# An antibody Fv against a Lentilactobacillus helix-turn-helix protein

The target is a DNA-binding helix-turn-helix protein from Lentilactobacillus, or possibly one domain of it.

Target sequence: MEKISLNEVLAENILIRSQRLGLNLTGLIKKSGLSRNSLSYIRNGHARKIAFLTLEKIAQALECEPYELLKPVDF

Starting Fv: VH: EVQLVESGGGLVQPGRSLRLSCAASGFTFREHNMHWVRQAPGKGLEWVSGISFFGFRKGYADSVKGRFTISRDNAKNSLYLQMNSLRAEDTALYYCAKDRNYGPDSRHVFDVWGQGTMVTVSS VL: DIQMTQSPSSVSASVGDRVTITCRATQGIGKGLAWYQQKPGKAPKLLIYAADNLESGVPSRFSGSGSGTDFTLTISSLQPEDFATYYCQQSDYVPLTFGGGTKVEIK

Folding the sequences together gives this model.
């Protein structure tokens, strides 16, 4: 049985969805309005907490619903 | 220089196990999907397995499902393939492959390959 | 599963010839196709990704075209170093699948 780490699921979603849209970190910063440090930390799987507004900003930038970022993307 | 170095191959009897390793260098390992691709002597290429950035998503060819397990250790820049219940048809050169990841038009393209490690399954 | 069919399985050609290799998918794959070159005793080398994008360092005599189900790799003027086996690979649907290969040989 494989345990799910939500911070790493979120990080994978961000990386995969950014790659599909052709967004690098700089593009994601601009589109989301989040700081480089914050996005870097979340994107590397290090974040232990995330504000609802932060999740919404990431989802908007990645053109998906916030809940989709917490569900593993098919390989 | 991007480098992938496979190890752990050898000659084993059917039913036995082997564990392959791939040491990666020259790129940010945790930002790339990684794959195993095999080639039986004198035959074509066959995708075996792939693993996502943090290992939550894995894929397997039907021929190896339930017998092979892919894993990665991002702290060690290493990819692994645990091969159980080996059969003669698993005999092949096993390549470690780096996924390019990028692009709206492609999902899994292998831009760097190792030189492979030979697995021979024979009585 | 998406099967990839390459034609021809082999071709004999001379230096300077134009060589065309085709690859057909059993289902539409958009532009999700890559081409690899493999020389004896060596690992495969990526030539083309996303159907028509040339990988860095690959000579411009190589080109790719197609979308959907039908794809083509073209070598405009065959060089001695191009005698090899070529594989297509669909890149978008698990399980990932390769074509059977096309061996390009000296005439």
């Amino acid at each position: 049985m494989e345990k799910i780490s939500l911070n790493e699921v979120l990080a994978e979603n961000i990386l995969i969805r950014s790659q599909r849209l052709g967004l690098n970190l700089t593009g994601l910063i601009k589109k989301s309005g989040l700081s480089r440090n914050s996005l870097s930390y979340i994107r590397n799987g290090h974040a232990r907490k995330i504000a609802f507004l932060t999740l919404e900003k990431i989802a908007q930038a990645l053109e998906c619903e916030p809940y989709e970022l917490l569900k593993p993307v098919d390989f | 220089e991007v480098q992938l170095v496979e190890s752990g191959g050898g000659l084993v009897q059917p039913g036995r196990s082997l564990r392959l390793s791939c040491a990666a260098s020259g790129f940010t390992f945790r930002e790339h999907n990684m794959h195993w691709v095999r080639q039986a002597p004198g035959k074509g290429l066959e995708w075996v397995s792939g693993i996502s950035f943090f290992g939550f998503r894995k894929g397997y060819a039907d021929s190896v499902k339930g017998r092979f397990t892919i894993s990665r250790d991002n702290a060690k820049n290493s990819l692994y393939l645990q091969m159980n219940s080996l059969r003669a048809e698993d005999t092949a050169l096993y390549y470690c492959a780096k996924d390019r990841n990028y692009g709206p038009d492609s999902r899994h393209v292998f831009d760097v390959w190792g030189q492979g490690t030979m697995v021979t399954v024979s009585s | 599963d998406i099967q990839m069919t390459q034609s021809p399985s082999s071709v004999s050609a001379s230096v300077g010839d134009r060589v065309t290799i085709t690859c057909r998918a059993t289902q539409g794959i958009g532009k999700g196709l890559a081409w690899y070159q493999q020389k004896p005793g060596k690992a495969p080398k990526l030539l083309i990704y996303a159907a028509d994008n040339l990988e860095s360092g690959v000579p411009s005599r190589f080109s790719g075209s197609g979308s959907g189900t039908d794809f083509t790799l073209t070598i405009s003027s065959l060089q001695p170093e191009d005698f090899a086996t070529y594989y297509c690979q669909q890149s978008d649907y698990v399980p990932l699948t390769f074509g059977g290969g096309t061996k390009v040989e000296i005439k």

The site combines a helical face, including target E8, E12, L15, I16, Q19 and R20, with the tail from P72 to F75. At the start, heavy-chain CDR-H2 lies against the helix, while residues from all three heavy-chain loops and light-chain V94 surround target F75. Numbering is sequential along each chain.

All structures and binding outcomes here are computed, and none has been measured. Each step makes replacements in the baseline, the best design so far, and is compared with it.

## The loops facing the helix and tail

Q: Do heavy-chain F56Y and R107N together hurt binding?

A: Yes, predicted binding suffers. In the baseline, heavy-chain F56 rests on target I4, S5, E8, V9 and E12, while heavy-chain R107 hydrogen-bonds to the backbone of target D74 and F75. The variant cannot be placed with confidence, so its contacts are unknown, and neither replacement can be blamed alone.

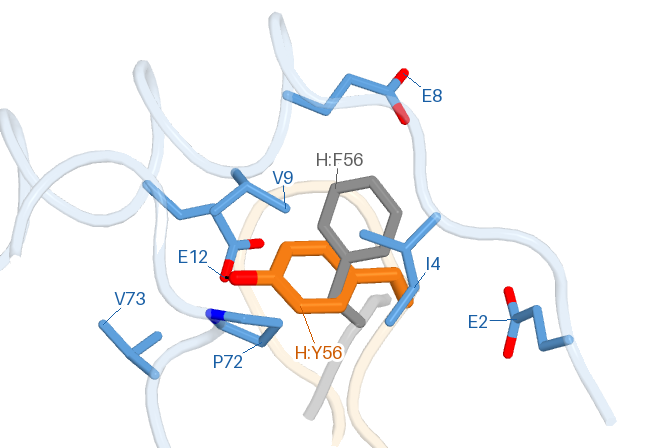
Heavy-chain F56Y near target I4, E8, V9 and E12, with the old side chain gray, the new one orange and target residues blue. The close-ups each come from a single predicted structure, whose polar contacts are dashed; the text counts only contacts that most of the models share.

Q: Would a variant with heavy-chain H35M and S106Y be preferred over the baseline?

A: No, the baseline is predicted to bind better. Heavy-chain H35 touches target F75, whereas heavy-chain S106 has no consistent partner. Losing the histidine ring or adding a bulky tyrosine could each disturb the fit, but no reliable model of the complex emerges to distinguish them.

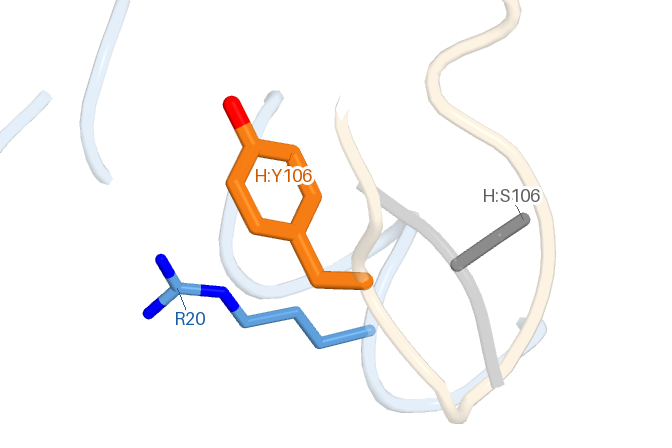
Heavy-chain S106Y near target R20.

Q: Would heavy-chain F54I bind more weakly or more strongly?

A: More weakly, the prediction suggests. Heavy-chain F54 lies across target E8, A11 and E12, and its backbone hydrogen-bonds to E12. Isoleucine is also hydrophobic, but branched rather than flat. Its placement is uncertain, so a need for the ring's shape is only an inference.

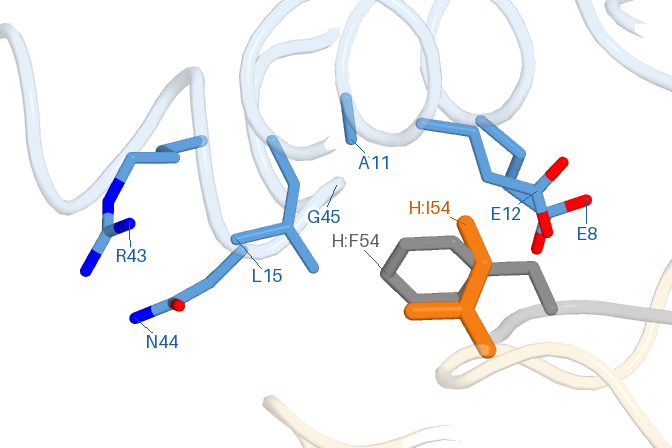
Heavy-chain F54I beside target E8, A11, E12 and L15.

Q: Can heavy-chain R107W be regarded as beneficial?

A: No, it is predicted to be detrimental, and the binding geometry is unresolved. Tryptophan removes a positive charge near target R20, but also the arginine that can donate hydrogen bonds to the backbone of target D74 and F75. Those bonds may outweigh the repulsion.

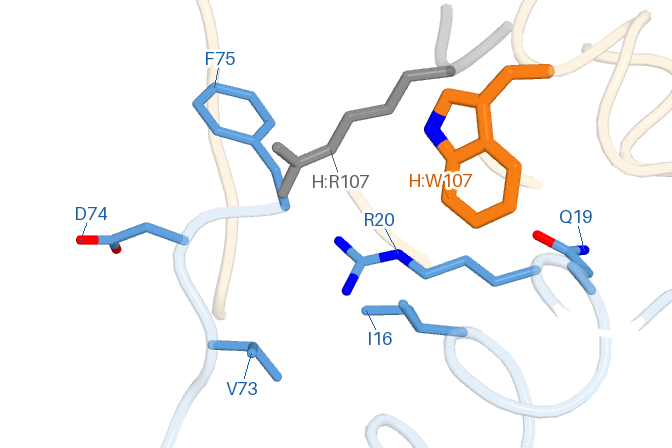
Heavy-chain R107W near target R20, D74 and F75.

Q: What is the expected outcome of heavy-chain G55A with G103R?

A: Probably unchanged binding. Heavy-chain position 55 grazes target E2 and E12 before, and only E12 after. Heavy-chain position 103 brushes target R20 before, and Q19 as well after. Although heavy-chain F56 gains contact with target P72, both replaced positions stay peripheral, and the baseline stands.

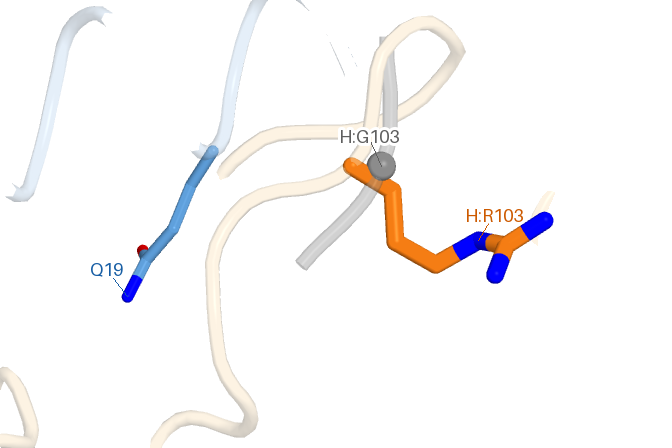
Heavy-chain G103R near target Q19.

## CDR-H2 and its neighbours

Q: Is the heavy-chain F56V variant a stronger binder?

A: Yes, it is predicted to be far stronger. Valine keeps contact with target E8, V9 and E12, gives up I4 and S5, and adds P72 and a backbone hydrogen bond to E12. Heavy-chain F54 also reaches target N44. The smaller side chain plausibly lets the loop settle closer to the helix. F56V enters the baseline.

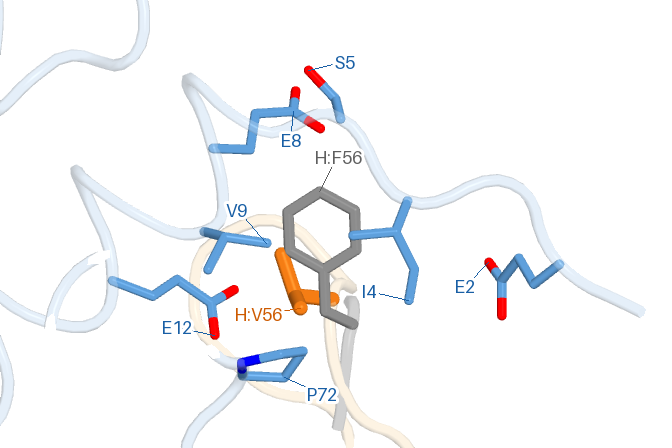
Heavy-chain F56V among target I4, E8, V9, E12 and P72.

Q: Does combining heavy-chain R57F and G59A hurt binding?

A: No, the predicted effect is essentially neutral. In this baseline, heavy-chain R57 lies against target P72 and F75. Phenylalanine extends the contact to V73 and D74, and alanine presses on F75, which glycine only skims. Covering more of the tail brings no evident benefit, and neither replacement is kept.

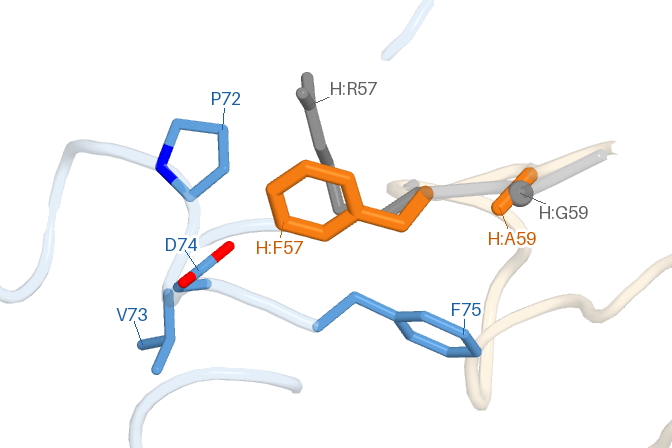
Heavy-chain R57F and G59A beside target P72, V73, D74 and F75.

Q: Would heavy-chain R57M be preferred over the baseline?

A: No, neither is predicted to bind better. Methionine meets target P72 and F75 just as arginine does, which suggests that the positive charge is dispensable here. The baseline stays.

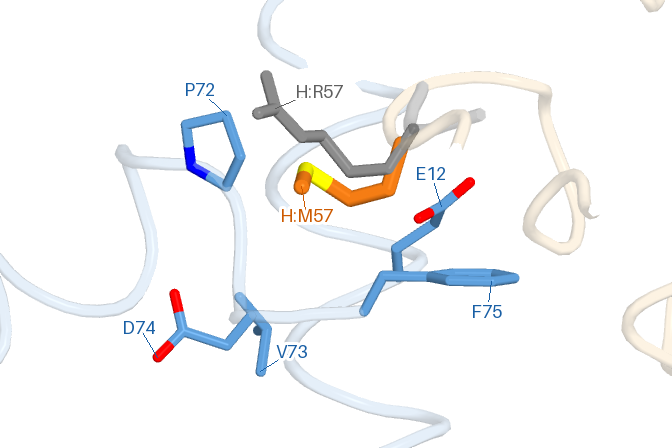
Heavy-chain R57M near target P72 and F75.

Q: Would heavy-chain S52Y weaken binding or strengthen it?

A: Probably neither; the predictions are roughly equal. Serine hydrogen-bonds to target E12 and touches F75. Tyrosine loses that bond, spreads over E12, I16 and V73 through F75, and bonds to R20 and the D74 backbone. Heavy-chain R107 gains contact with target R20, but heavy-chain N33 leaves target F75 and heavy-chain R30 loses its bond to target N44. Gains and losses seem to cancel, and serine stays.

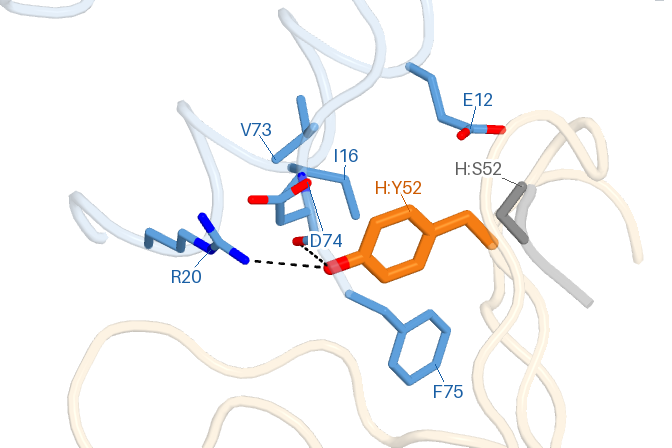
Heavy-chain S52Y among target E12, I16, R20, D74 and F75.

Q: Can heavy-chain R30H with R57Q be regarded as beneficial?

A: Yes, the pair is predicted to be beneficial. In CDR-H1, histidine keeps arginine's hydrogen bond to target N44 with less packing. Glutamine retains target F75 but loses P72, and heavy-chain F53 gains target Q19. Shorter side chains may ease the fit, though neither replacement can take sole credit. Both enter the baseline.

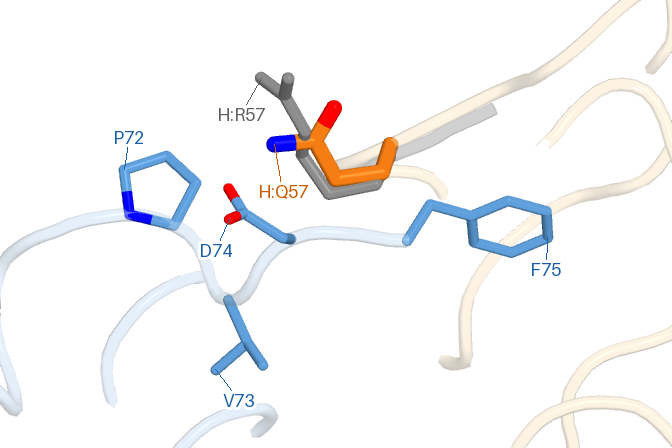
Heavy-chain R57Q near target P72 and F75.

Q: What is the expected outcome of heavy-chain Q57L with G59D?

A: Probably diminished binding. Leucine adds target D74 to glutamine's contact with F75, while aspartate, like glycine, only grazes F75. Heavy-chain H108 gains a bond to the target F75 backbone, but backbone hydrogen bonds from heavy-chain E31 and F53 to target Q19 and E12 disappear, as does F53's contact with Q19. A looser hold on the helix may be the cost, perhaps with repulsion between the new aspartate and the acidic tail.

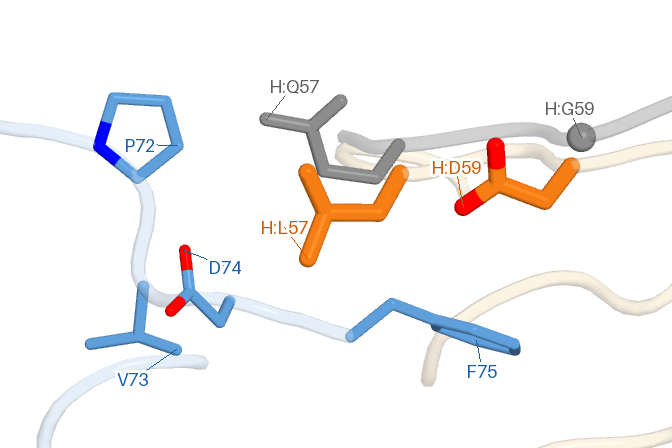
Heavy-chain Q57L and G59D near target D74 and F75.

Q: Is the heavy-chain F54K variant a stronger binder?

A: No, it is predicted to be much weaker. Phenylalanine covers target E8, A11, E12, L15 and N44. Lysine keeps the packing and backbone bond at E12 and bonds to the N44 backbone, but gives up the rest and forms no salt bridge. Together with F54I, this suggests that the patch favors a broad ring despite its nearby acids.

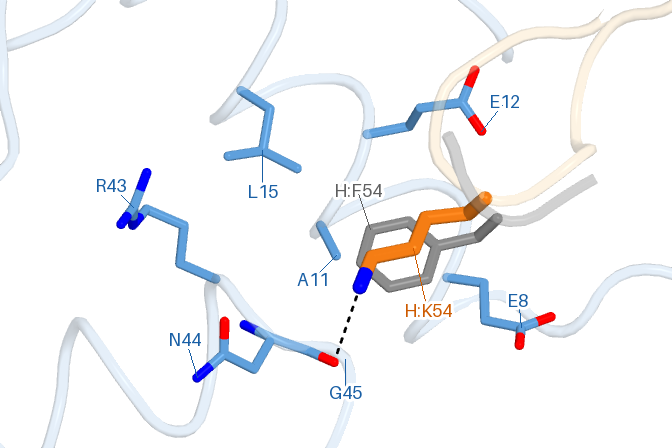
Heavy-chain F54K among target E8, A11, E12, L15 and N44.

## Around target F75 and Q19

Q: Does heavy-chain H108I hurt binding?

A: Yes, predicted binding suffers badly. Histidine sits against target F75, whereas isoleucine meets target Q19 as the Fv shifts. New contacts form with target A11, E12 and G45, but heavy-chain E31 and F53 lose their backbone bonds to the helix, and F53 leaves target I16. The histidine may help hold the whole Fv in position.

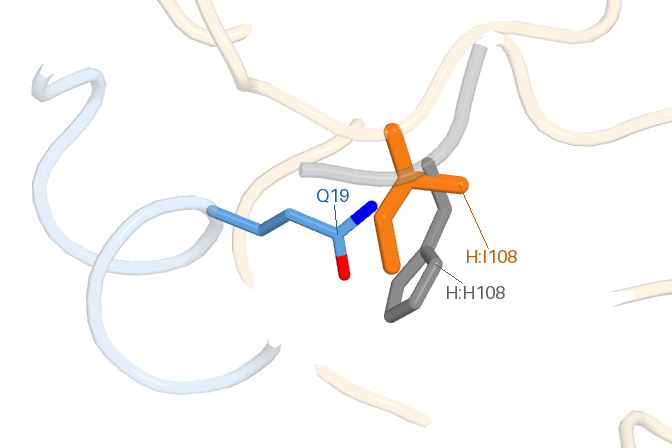
Heavy-chain H108I near target Q19, with the old binder laid onto the new pose.

Q: Would heavy-chain S52Y be preferred over the baseline that now carries heavy-chain H30 and Q57?

A: No, the baseline is predicted to bind far better. Tyrosine again trades serine's bond to target E12 for bonds to R20 and the D74 backbone, and heavy-chain N33 again leaves target F75. Now heavy-chain E31 and F53 also lose their hold on target Q19, which a new backbone bond from heavy-chain Q57 to target E12 apparently cannot offset. A replacement that is neutral in one setting can be costly in another.

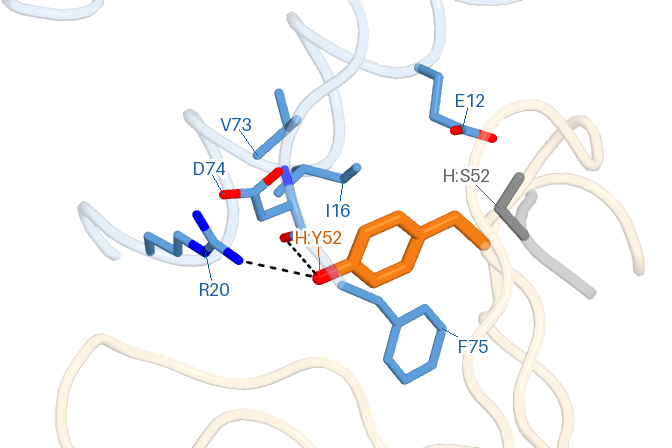
Heavy-chain S52Y among target E12, I16, R20, D74 and F75.

Q: Would heavy-chain N101G bind more weakly or more strongly?

A: Much more strongly, according to the prediction. Asparagine rests on target Q19, while glycine scarcely reaches it, so the contacts do not explain the gain. Glycine may relieve crowding or allow CDR-H3 a more favorable backbone shape. N101G enters the baseline.

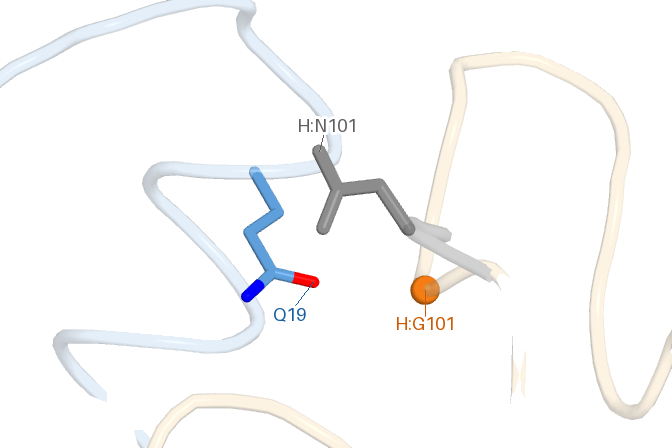
Heavy-chain N101G near target Q19.

Q: Can heavy-chain G50A with S52R be regarded as beneficial?

A: No, the pair is predicted to be strongly detrimental. Alanine packs against target F75, which glycine only brushes. Arginine turns serine's hydrogen bond to target E12 into a salt bridge and bonds to the V73 and D74 backbone. Yet heavy-chain N33 and H35 lose target F75, and heavy-chain F53 loses its backbone bond to target E12. The combined bulk probably crowds the pocket around F75.

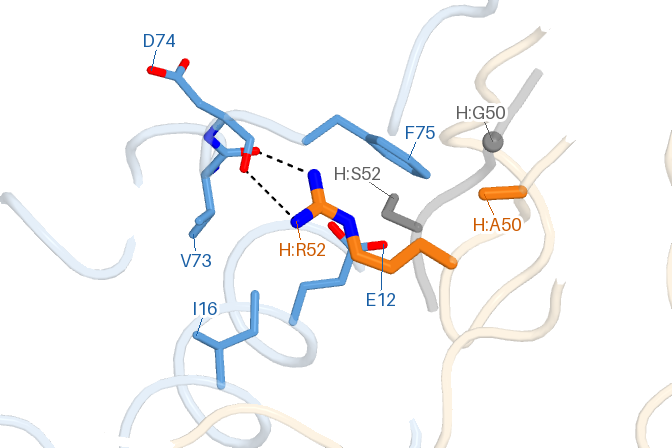
Heavy-chain S52R and G50A near target E12, V73, D74 and F75.

## What this target wants from a binder

The best design overall carries heavy-chain R30H, F56V, R57Q and N101G. Its interface is modelled with confidence, and it is predicted to bind far better than the start.

Final Fv: VH: EVQLVESGGGLVQPGRSLRLSCAASGFTFHEHNMHWVRQAPGKGLEWVSGISFFGVQKGYADSVKGRFTISRDNAKNSLYLQMNSLRAEDTALYYCAKDRGYGPDSRHVFDVWGQGTMVTVSS VL: DIQMTQSPSSVSASVGDRVTITCRATQGIGKGLAWYQQKPGKAPKLLIYAADNLESGVPSRFSGSGSGTDFTLTISSLQPEDFATYYCQQSDYVPLTFGGGTKVEIK

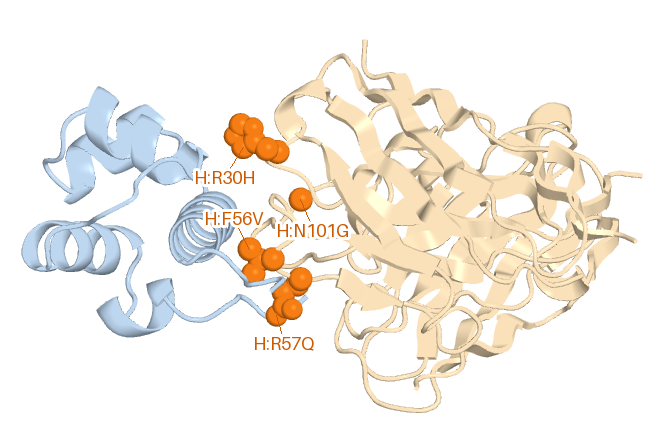
The final complex, with the target pale blue, the binder pale orange and side chains that differ from the start as orange spheres.

Along the helix, the predictions favor an aromatic ring at heavy-chain 54, over target A11 and L15, and a compact valine at heavy-chain 56, beside target V9 and P72. Target E12 is the polar anchor, accepting hydrogen bonds from heavy-chain S52 and the backbone of F53, F54 and V56. Near target Q19, glycine is favored at heavy-chain 101, while heavy-chain F53 and Y102 cover target I16 and Q19. Heavy-chain H30 and E31 secure the edge at target N44 and R43.

At the tail, the predictions favor keeping target F75 enclosed by heavy-chain N33, H35 and H108 and light-chain V94, with heavy-chain R107 bonding to the tail's backbone. Heavy-chain 57 tolerates several side chains, and glutamine's advantage appears only together with H30.

The predictions argue against bulk at heavy-chain 52, against giving up heavy-chain F54, R107 or H108, and against new contacts that come at the expense of the backbone bonds to the helix or the pocket around target F75.